The binder covered a largely helical, positively charged surface on a bacterial transcriptional repressor, where arginines and lysines surround a few hydrophobic side chains and a stretch of exposed backbone.

Target sequence: MKEIETILKAKGIRPTAVRLLVYKFMAKESLAMSLNDIEAAFGQTERTTLFRSLKLFEEKGLVHKIEDGSGIAKFALETAGENGANEKLHLHFHCSKCGETQCLTDQTIPNISLPKGFKATDANLVVKGLCDKCYQ

Starting minibinder, 90 residues: SSRFQKEFEEIAKEYEEYEALSLDEIEARLKIAKKIVSKADAIFQKLIDEGDDEAYDEFDNQMDNIGLDVGEIEDAIFYLEYGVDLRDLQ

Predicted complex (target, then binder):
């Protein structure tokens, strides 16, 4: 809890009870989480309280929002490192069988060049397929 | 810019009253805190259901501008209802 309080304060986030618990839960999970996934873990906490926590975390750069093609927004903690040549590029894997989405922070992504005069502010790369559990 | 301006103004007045109460006025603080959270949650829930991200951000920014953090008030409600009795802490 003290370490998590420090992390939240470093991002300019006042460490309320729900914010501490949501961060702890997301830090324990390697998967991107939808609002419904988080709500299921916190059955006594109001959905609006959970949503506001996620929006604040996104605003302050603690989490990022993932659109994995499922039609359901998911969230994952930002890692300290950059993902290679494009620091705005996020690599994610969506399994079509189990529906889980992983943020692949350790994978090397090739450089993506843009036409002259184009400037990226954000980018997402979503790979779809079968994860190691669903492939076999 | 002000889809819920009237409701925000009501919440802002209640927050001012809440801030003016002394910490020893536990029942009065609890009543106002619950009223603030109930009103704010009703608006946030509607905006979430409609997917009106712009109005959500506008309402949230108005709250932030007066220093009202709904999450902190929710913590205060929990402490006032289920926390340690102040007489027993000393």
């Amino acid at each position: 809890m003290k370490e998590i309080e420090t992390i939240l304060k470093a991002k300019g986030i006042r460490p309320t009870a729900v914010r501490l618990l949501v961060y702890k839960f997301m830090a324990k999970e390697s998967l991107a989480m939808s609002l419904n996934d988080i709500e299921a873990a916190f059955g006594q906490t109001e959905r609006t309280t959970l949503f506001r926590s996620l929006k604040l975390f996104e605003e302050k750069g603690l989490v990022h929002k993932i659109e994995d093609g499922s039609g359901i927004a998911k969230f994952a903690l930002e890692t300290a490192g950059e993902n290679g040549a494009n620091e705005k590029l996020h690599l994610h894997f969506h399994c079509s069988k189990c529906g889980e989405t992983q943020c692949l922070t350790d994978q090397t992504i090739p450089n993506i060049s843009l036409p002259k005069g184009f400037k990226a502010t954000d980018a997402n790369l979503v790979v779809k397929g079968l994860c190691d559990k669903c492939y076999q | 810019s002000s889809r819920f301006q009237k409701e925000f103004e009501e919440i802002a007045k209640e927050y001012e009253e809440y801030e003016a109460l002394s910490l020893d006025e536990i029942e009065a603080r609890l009543k106002i805190a619950k009223k603030i959270v109930s009103k704010a949650d009703a608006i946030f829930q509607k905006l979430i259901d409609e997917g009106d991200d712009e109005a959500y951000d506008e309402f949230d920014n108005q709250m932030d501008n007066i220093g009202l953090d709904v999450g902190e008030i929710e913590d205060a409600i929990f402490y006032l209802e289920y926390g340690v009795d102040l007489r027993d802490l000393q």

One target patch, around Thr48, Phe51, Arg52 and Lys55, met the binder's second and third helices. The binder's fourth helix reached from there to another target patch, running from Arg14 to Leu21. All structures and outcomes here were predicted by a model, and none was measured.

## Variant 1: positions 70 and 74

This variant put isoleucine in place of Val70 and methionine in place of Glu74, both in the binder's fourth helix. The valine had rested against target Arg52, while the glutamate had formed a salt bridge with that arginine and a hydrogen bond with target Thr49.

Together the swaps rendered the binder more potent in the prediction, and it became the current lead. Ile70 still met target Arg52, and Met74 touched target Thr49 without either polar link. The larger isoleucine may have fitted more snugly, but neither swap was tested alone here.

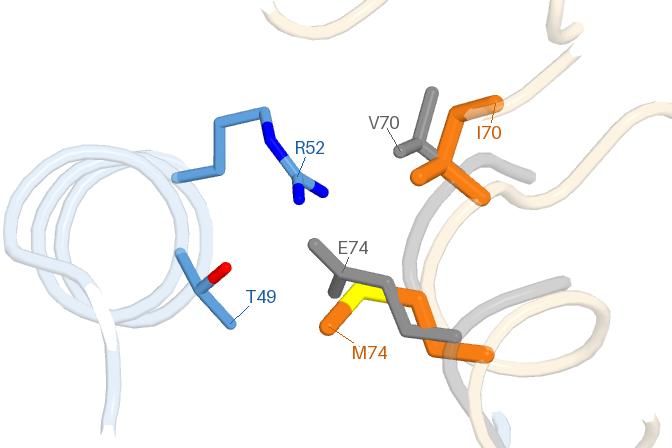
Ile70 and Met74 beside target Thr49 and Arg52, with old side chains gray, new ones orange and target residues blue. Throughout, dashed lines are the polar contacts of just the one model drawn; the discussion ignores those that don't recur across predictions.

## Variant 2: positions 56 and 90

Next came glutamine in place of Tyr56 and isoleucine in place of Gln90. The third-helix tyrosine had lain against target Phe51, Arg52 and Lys55. The terminal glutamine had touched target Met1 and Leu21 and hydrogen-bonded to the Ala17 backbone.

The pair yielded a binder predicted to grip far less firmly than the current lead. No reliable pose emerged, so lost aromatic packing was only one plausible cause.

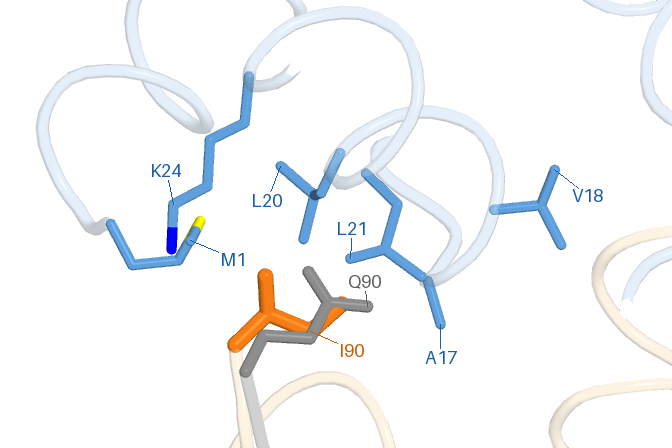
Isoleucine in place of Gln90, near target Met1, Ala17 and Leu21.

## Variant 3: position 75

The swap was glutamate in place of Asp75, a fourth-helix residue that had touched target Thr16 and hydrogen-bonded to the backbone of target Ala17.

Relative to the current lead, predicted binding deteriorated sharply, and the binder could not be placed with confidence. Since the charge was conserved, the extra methylene probably mattered: a backbone partner has little freedom to adjust.

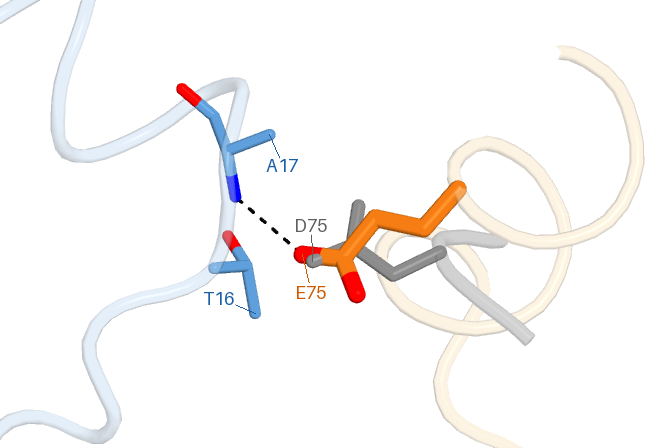
Glutamate in place of Asp75, beside target Thr16 and Ala17.

## Variant 4: positions 57 and 75

This variant had tryptophan in place of Asp57, the third-helix partner of target Lys55, and tyrosine in place of Asp75, which had bonded to the target's Ala17 backbone.

Computed affinity stood far below that of the current lead, with no dependable pose. Trading small acids for bulky rings probably suited this basic surface poorly, though the two effects could not be separated.

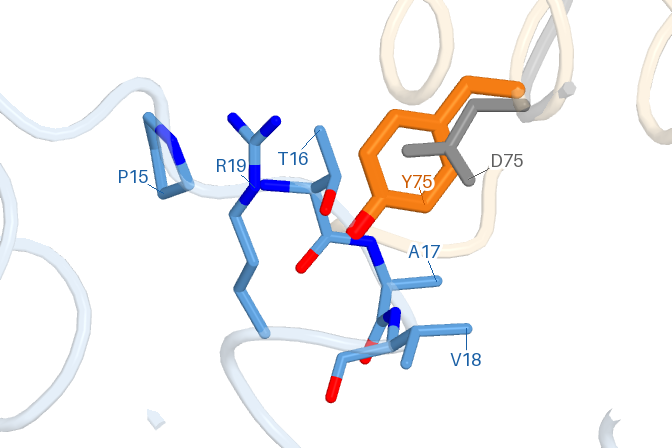
Tyrosine in place of Asp75, laid onto the earlier design's pose near target Thr16, Ala17 and Arg19.

## Variant 5: position 44

In the binder's second helix, threonine went in place of Phe44, whose ring had leaned on target Arg52.

The swap rendered the binder more potent in the model, and it was carried forward. Thr44 touched target Thr48, binder Asp41 regained a hydrogen bond to that same residue, and binder Asp53 paired with target Lys65, although Gln90 left target Leu21. A smaller side chain may have let the helices settle more favorably.

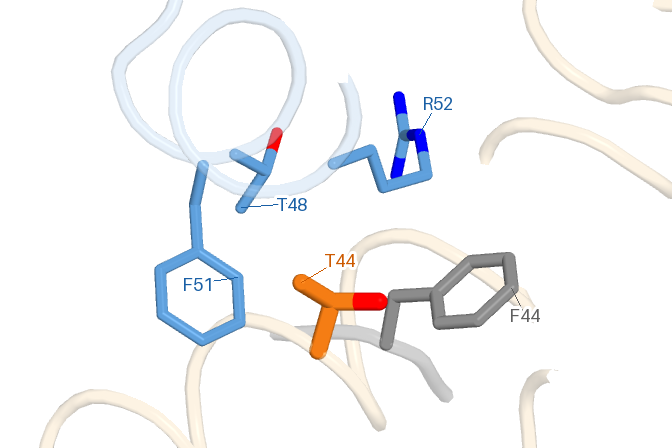
Threonine in place of Phe44, among target Thr48, Phe51 and Arg52.

## Variant 6: position 75

Here tryptophan stood in place of Asp75, which had still been touching target Thr16 and the Ala17 backbone.

This yielded a binder expected to grip far less firmly than the current lead, and its placement was uncertain. The indole, large and uncharged, presumably could not stand in for a compact hydrogen-bond acceptor.

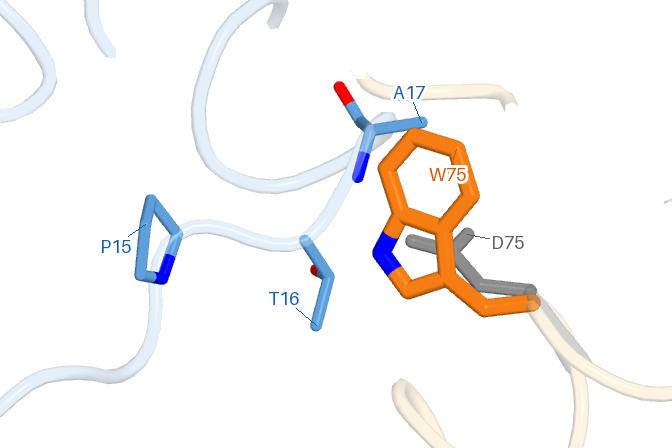
Tryptophan in place of Asp75, overlaid on the earlier design's pose by target Pro15, Thr16 and Ala17.

## Variant 7: position 75

Histidine in place of Asp75 offered a polar ring where the acid had met target Thr16 and Ala17.

Modelled binding deteriorated greatly against the current lead, leaving no trustworthy pose. Histidine can accept a hydrogen bond, so polarity alone was apparently insufficient.

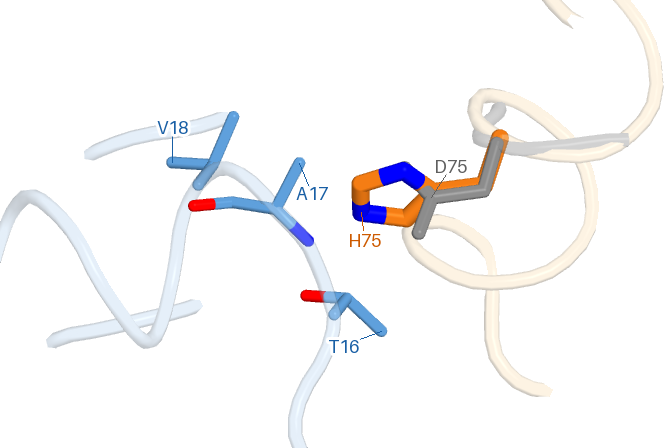
Histidine in place of Asp75, set on the earlier design's pose beside target Thr16, Ala17 and Val18.

## Variant 8: position 75

Alanine in place of Asp75 removed the carboxylate that had faced the target's Ala17 backbone.

Predicted affinity stood far below the current lead's, again without a credible pose. Alanine is too small to crowd the site, which suggested that the aspartate's own interaction was needed.

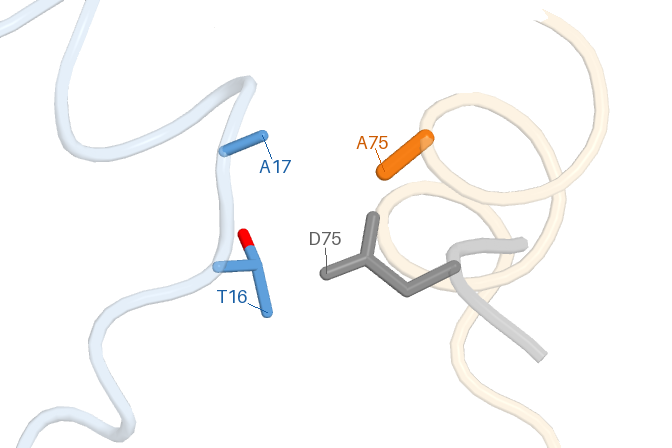
Alanine in place of Asp75, next to target Thr16 and Ala17.

## Variant 9: position 74

Glutamate in place of Met74 restored the starting residue where methionine had simply rested on target Thr49.

The swap rendered the binder more potent by prediction, making this the current lead. The hydrogen bond to target Thr49 and salt bridge to target Arg52 returned, and binder Ile48 reached target Leu35. An acid probably complemented this polar spot better, implying that the first variant had improved despite its methionine.

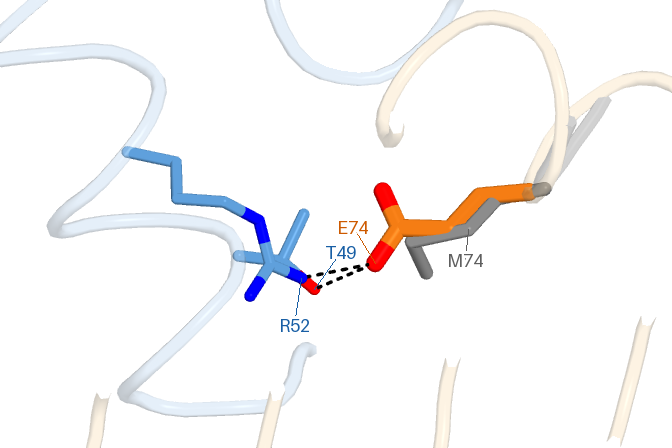
Glutamate in place of Met74, with target Thr49 and Arg52.

## Variant 10: positions 44 and 87

The swaps were isoleucine in place of Thr44 and lysine in place of Arg87. The threonine by now touched target Thr48 and Phe51 and hydrogen-bonded to Arg52. The arginine, in the binder's tail, lay along target Thr16, Ala17 and Leu20 and bonded to the Pro15 backbone.

They yielded a binder predicted to grip less firmly than the current lead. Both new residues still touched the target, but both hydrogen bonds vanished, as did binder Ile48's contact with target Leu35. Any of these losses could have contributed.

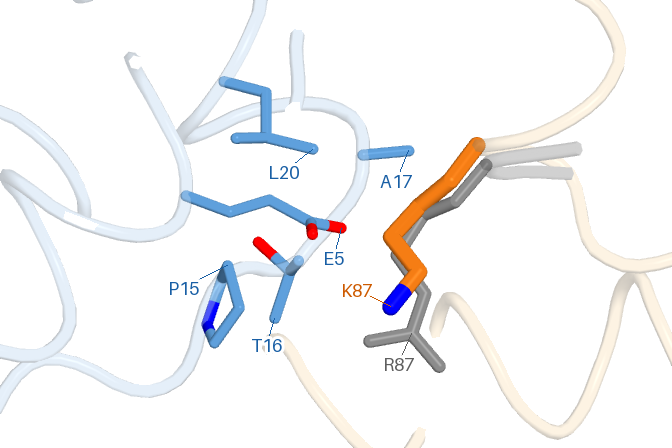
Lysine in place of Arg87, near target Pro15, Thr16, Ala17 and Leu20.

## Variant 11: positions 72 and 75

This variant combined proline in place of Glu72, which had paired with target Arg14, and glutamate in place of Asp75, the partner of target Thr16 and Ala17.

Relative to the current lead, computed binding deteriorated severely. Glu75 kept the aspartate's contacts, while Pro72 touched target Arg14 and Thr16 without a salt bridge, and binder Arg87 lost its bond to target Pro15. Proline may have disturbed the fourth helix, but glutamate at 75 had already been costly alone.

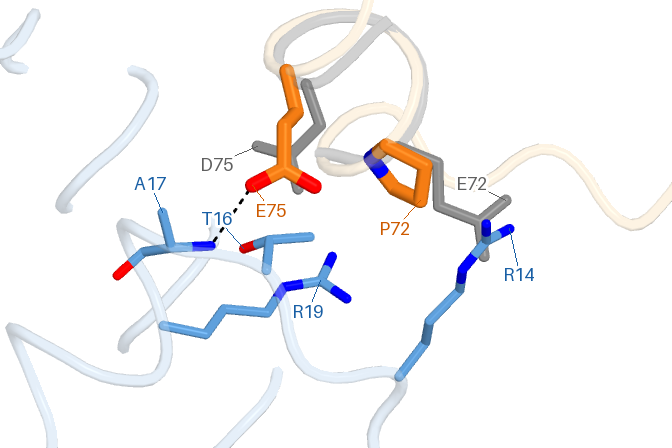
Pro72 and Glu75 in place of Glu72 and Asp75, facing target Arg14, Thr16 and Ala17.

## Variant 12: position 53

Glutamate in place of Asp53 lengthened a third-helix acid that had paired with target Lys65.

Predicted affinity stood about level with that of the current lead, which was retained. Glu53 bridged to both target Lys55 and Lys65, but salt bridges to flexible lysines may add little in competition with water.

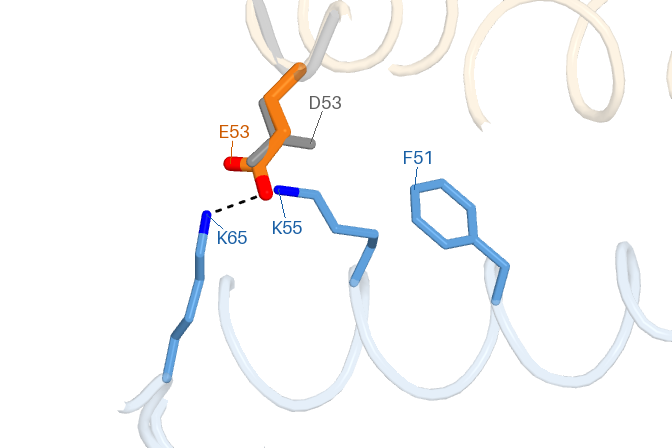
Glutamate in place of Asp53, near target Phe51, Lys55 and Lys65.

## Variant 13: position 70

Tryptophan went in place of Ile70, which had nestled against target Arg52.

This rendered the binder less potent in the model. Trp70 kept that contact, but binder Tyr56 lost it, and binder Asp69 and Glu72 lost their salt bridges to target Arg19 and Arg14. Although binder Asp75 picked up target Arg14, the large ring seemed to have unsettled its neighbors.

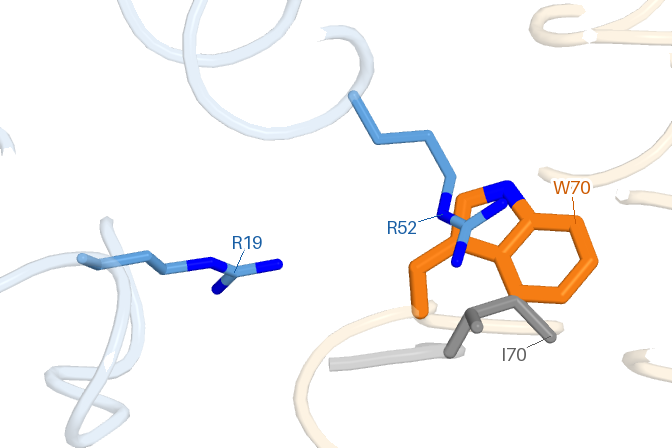
Tryptophan in place of Ile70, with target Arg19 and Arg52.

## Variant 14: position 86

In the binder's tail, isoleucine was put in place of Leu86, a neighbor of target Ala17.

The swap yielded a binder expected to grip about as firmly as the current lead, and it was not kept. Ile86 made the same contact, so the branching of this side chain apparently mattered little.

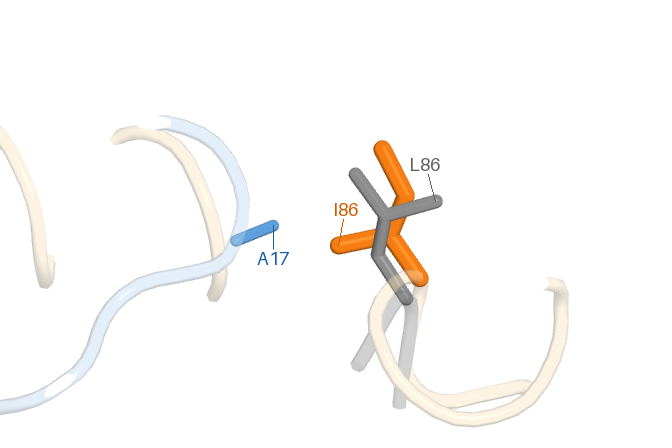
Isoleucine in place of Leu86, beside target Ala17.

## Variant 15: positions 69 and 70

Phenylalanine in place of Asp69 came with leucine in place of Ile70. The aspartate, in the loop before the fourth helix, had paired with target Arg19, and the isoleucine had touched target Arg52.

Against the current lead, predicted binding deteriorated steeply, and no pose was reliable enough to read. Removing the acid was a plausible cause, but the leucine could not be excluded.

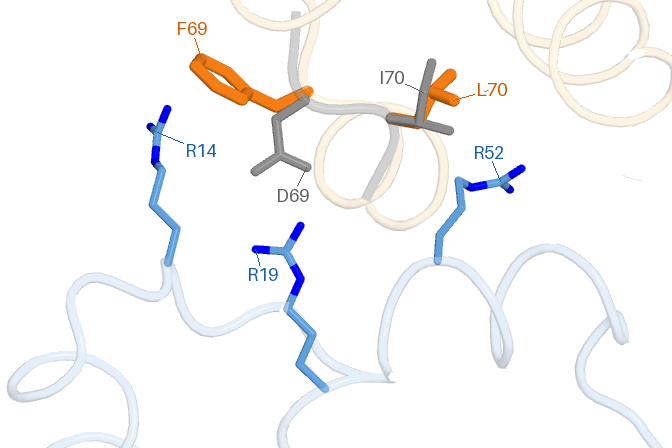
Phe69 and Leu70 in place of Asp69 and Ile70, near target Arg14, Arg19 and Arg52.

## Variant 16: positions 40 and 75

Here arginine stood in place of Ala40, which had only grazed target Arg52 from the second helix, and glutamine in place of Asp75, the partner of the target's Ala17 backbone.

Modelled affinity stood far below the current lead's, with the binding mode unresolved. Losing Asp75 could have sufficed, though a positive charge near target Arg52 may have added repulsion.

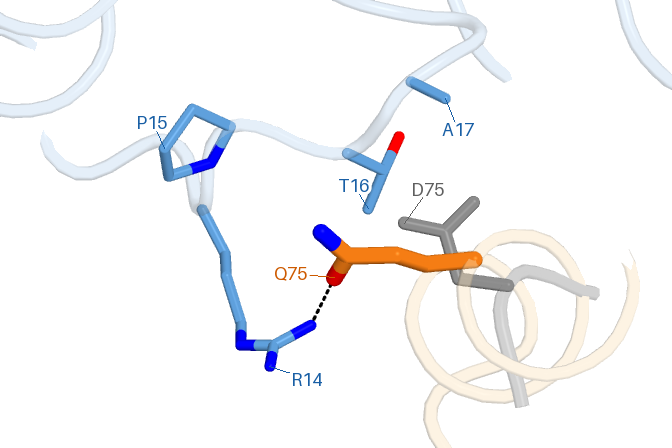
Glutamine in place of Asp75, alongside target Arg14 through Ala17.

## Variant 17: position 45

The swap was tyrosine in place of Gln45, which had rested on target Thr48 from the second helix.

It rendered the binder neither clearly more nor less potent in the prediction, so the current lead stayed. Tyr45 kept that contact and hydrogen-bonded to target Glu46, while binder Asp53 gained a bridge to target Lys55. The contacts did not explain why these additions brought no benefit.

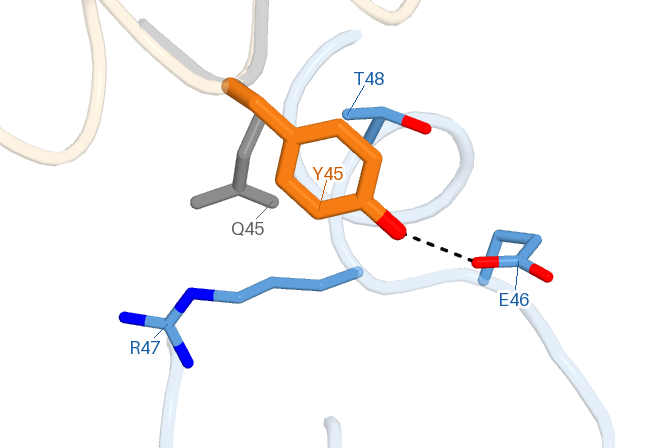
Tyrosine in place of Gln45, by target Glu46, Arg47 and Thr48.

## Variant 18: positions 64 and 87

This variant had histidine in place of Asp64, a third-helix acid close to the like-charged target Glu59, and isoleucine in place of Arg87, which had contacted target Pro15, Thr16, Ala17 and Leu20.

The result was a binder predicted to grip about as firmly as the current lead, and neither swap was retained. His64 only brushed target Glu59, and Ile87 met target Met1 and Leu20 without a backbone hydrogen bond. Eased repulsion may have offset that loss, or both changes may have been unimportant.

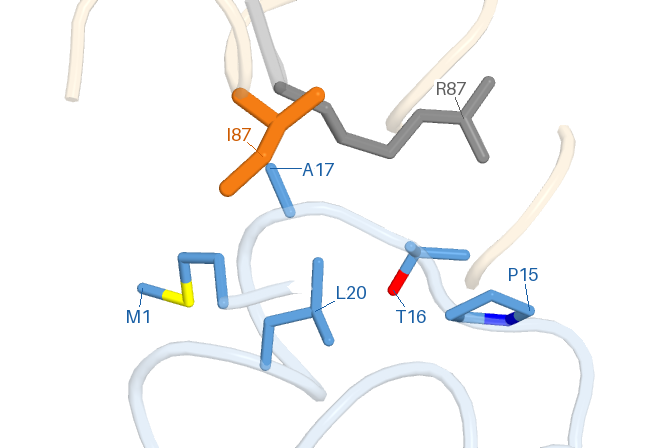
Isoleucine in place of Arg87, near target Met1, Pro15 and Leu20.

## Variant 19: position 87

Asparagine in place of Arg87 shortened the side chain that had bonded to target Pro15 and lain along Thr16, Ala17 and Leu20.

Predicted binding persisted essentially unchanged, and the current lead remained. Asn87 made no consistent contact, and binder Gln90 slipped off target Leu21. The arginine's extensive contacts therefore seemed dispensable.

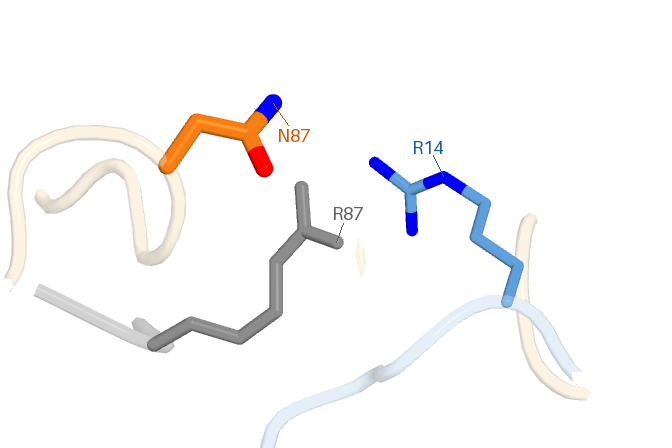
Asparagine in place of Arg87, with target Arg14 drawn and the old binder laid onto the new pose.

## What the predictions favored

The best design overall was variant 9, predicted to bind far better than the start. It carried threonine in place of Phe44 and isoleucine in place of Val70, with Glu74 restored.

Final sequence: SSRFQKEFEEIAKEYEEYEALSLDEIEARLKIAKKIVSKADAITQKLIDEGDDEAYDEFDNQMDNIGLDIGEIEDAIFYLEYGVDLRDLQ

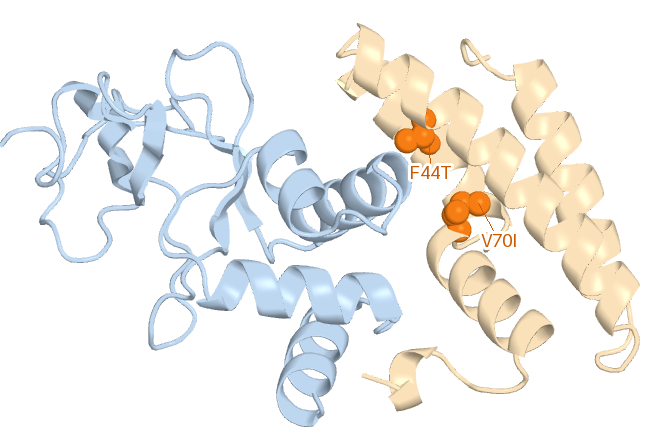
The whole final complex, with the target pale blue, the binder pale orange and the changed side chains, Thr44 and Ile70, as orange spheres.

The clearest preference was for aspartate at binder position 75, against target Thr16 and the Ala17 backbone. Every variant that replaced it fared far worse, even with glutamate. The predictions also favored Glu74 over methionine for engaging target Thr49 and Arg52. Binder Asp41, Asp53, Asp57, Asp69 and Glu72 supplied further acids for the target's arginines and lysines, although none of those charges was removed alone.

Around target Thr48, Phe51 and Arg52, the models favored a small polar threonine over phenylalanine at binder position 44, and a medium aliphatic isoleucine over tryptophan at 70, with binder Ile48 and Tyr56 covering the target's phenylalanine. Binder positions 45, 53, 86 and 87 tolerated the single swaps tried, and extra contacts there brought no predicted gain. Overall, the predictions favored keeping the short acid at 75, matching the basic surface with carboxylates, and avoiding bulky rings at 44 and 70.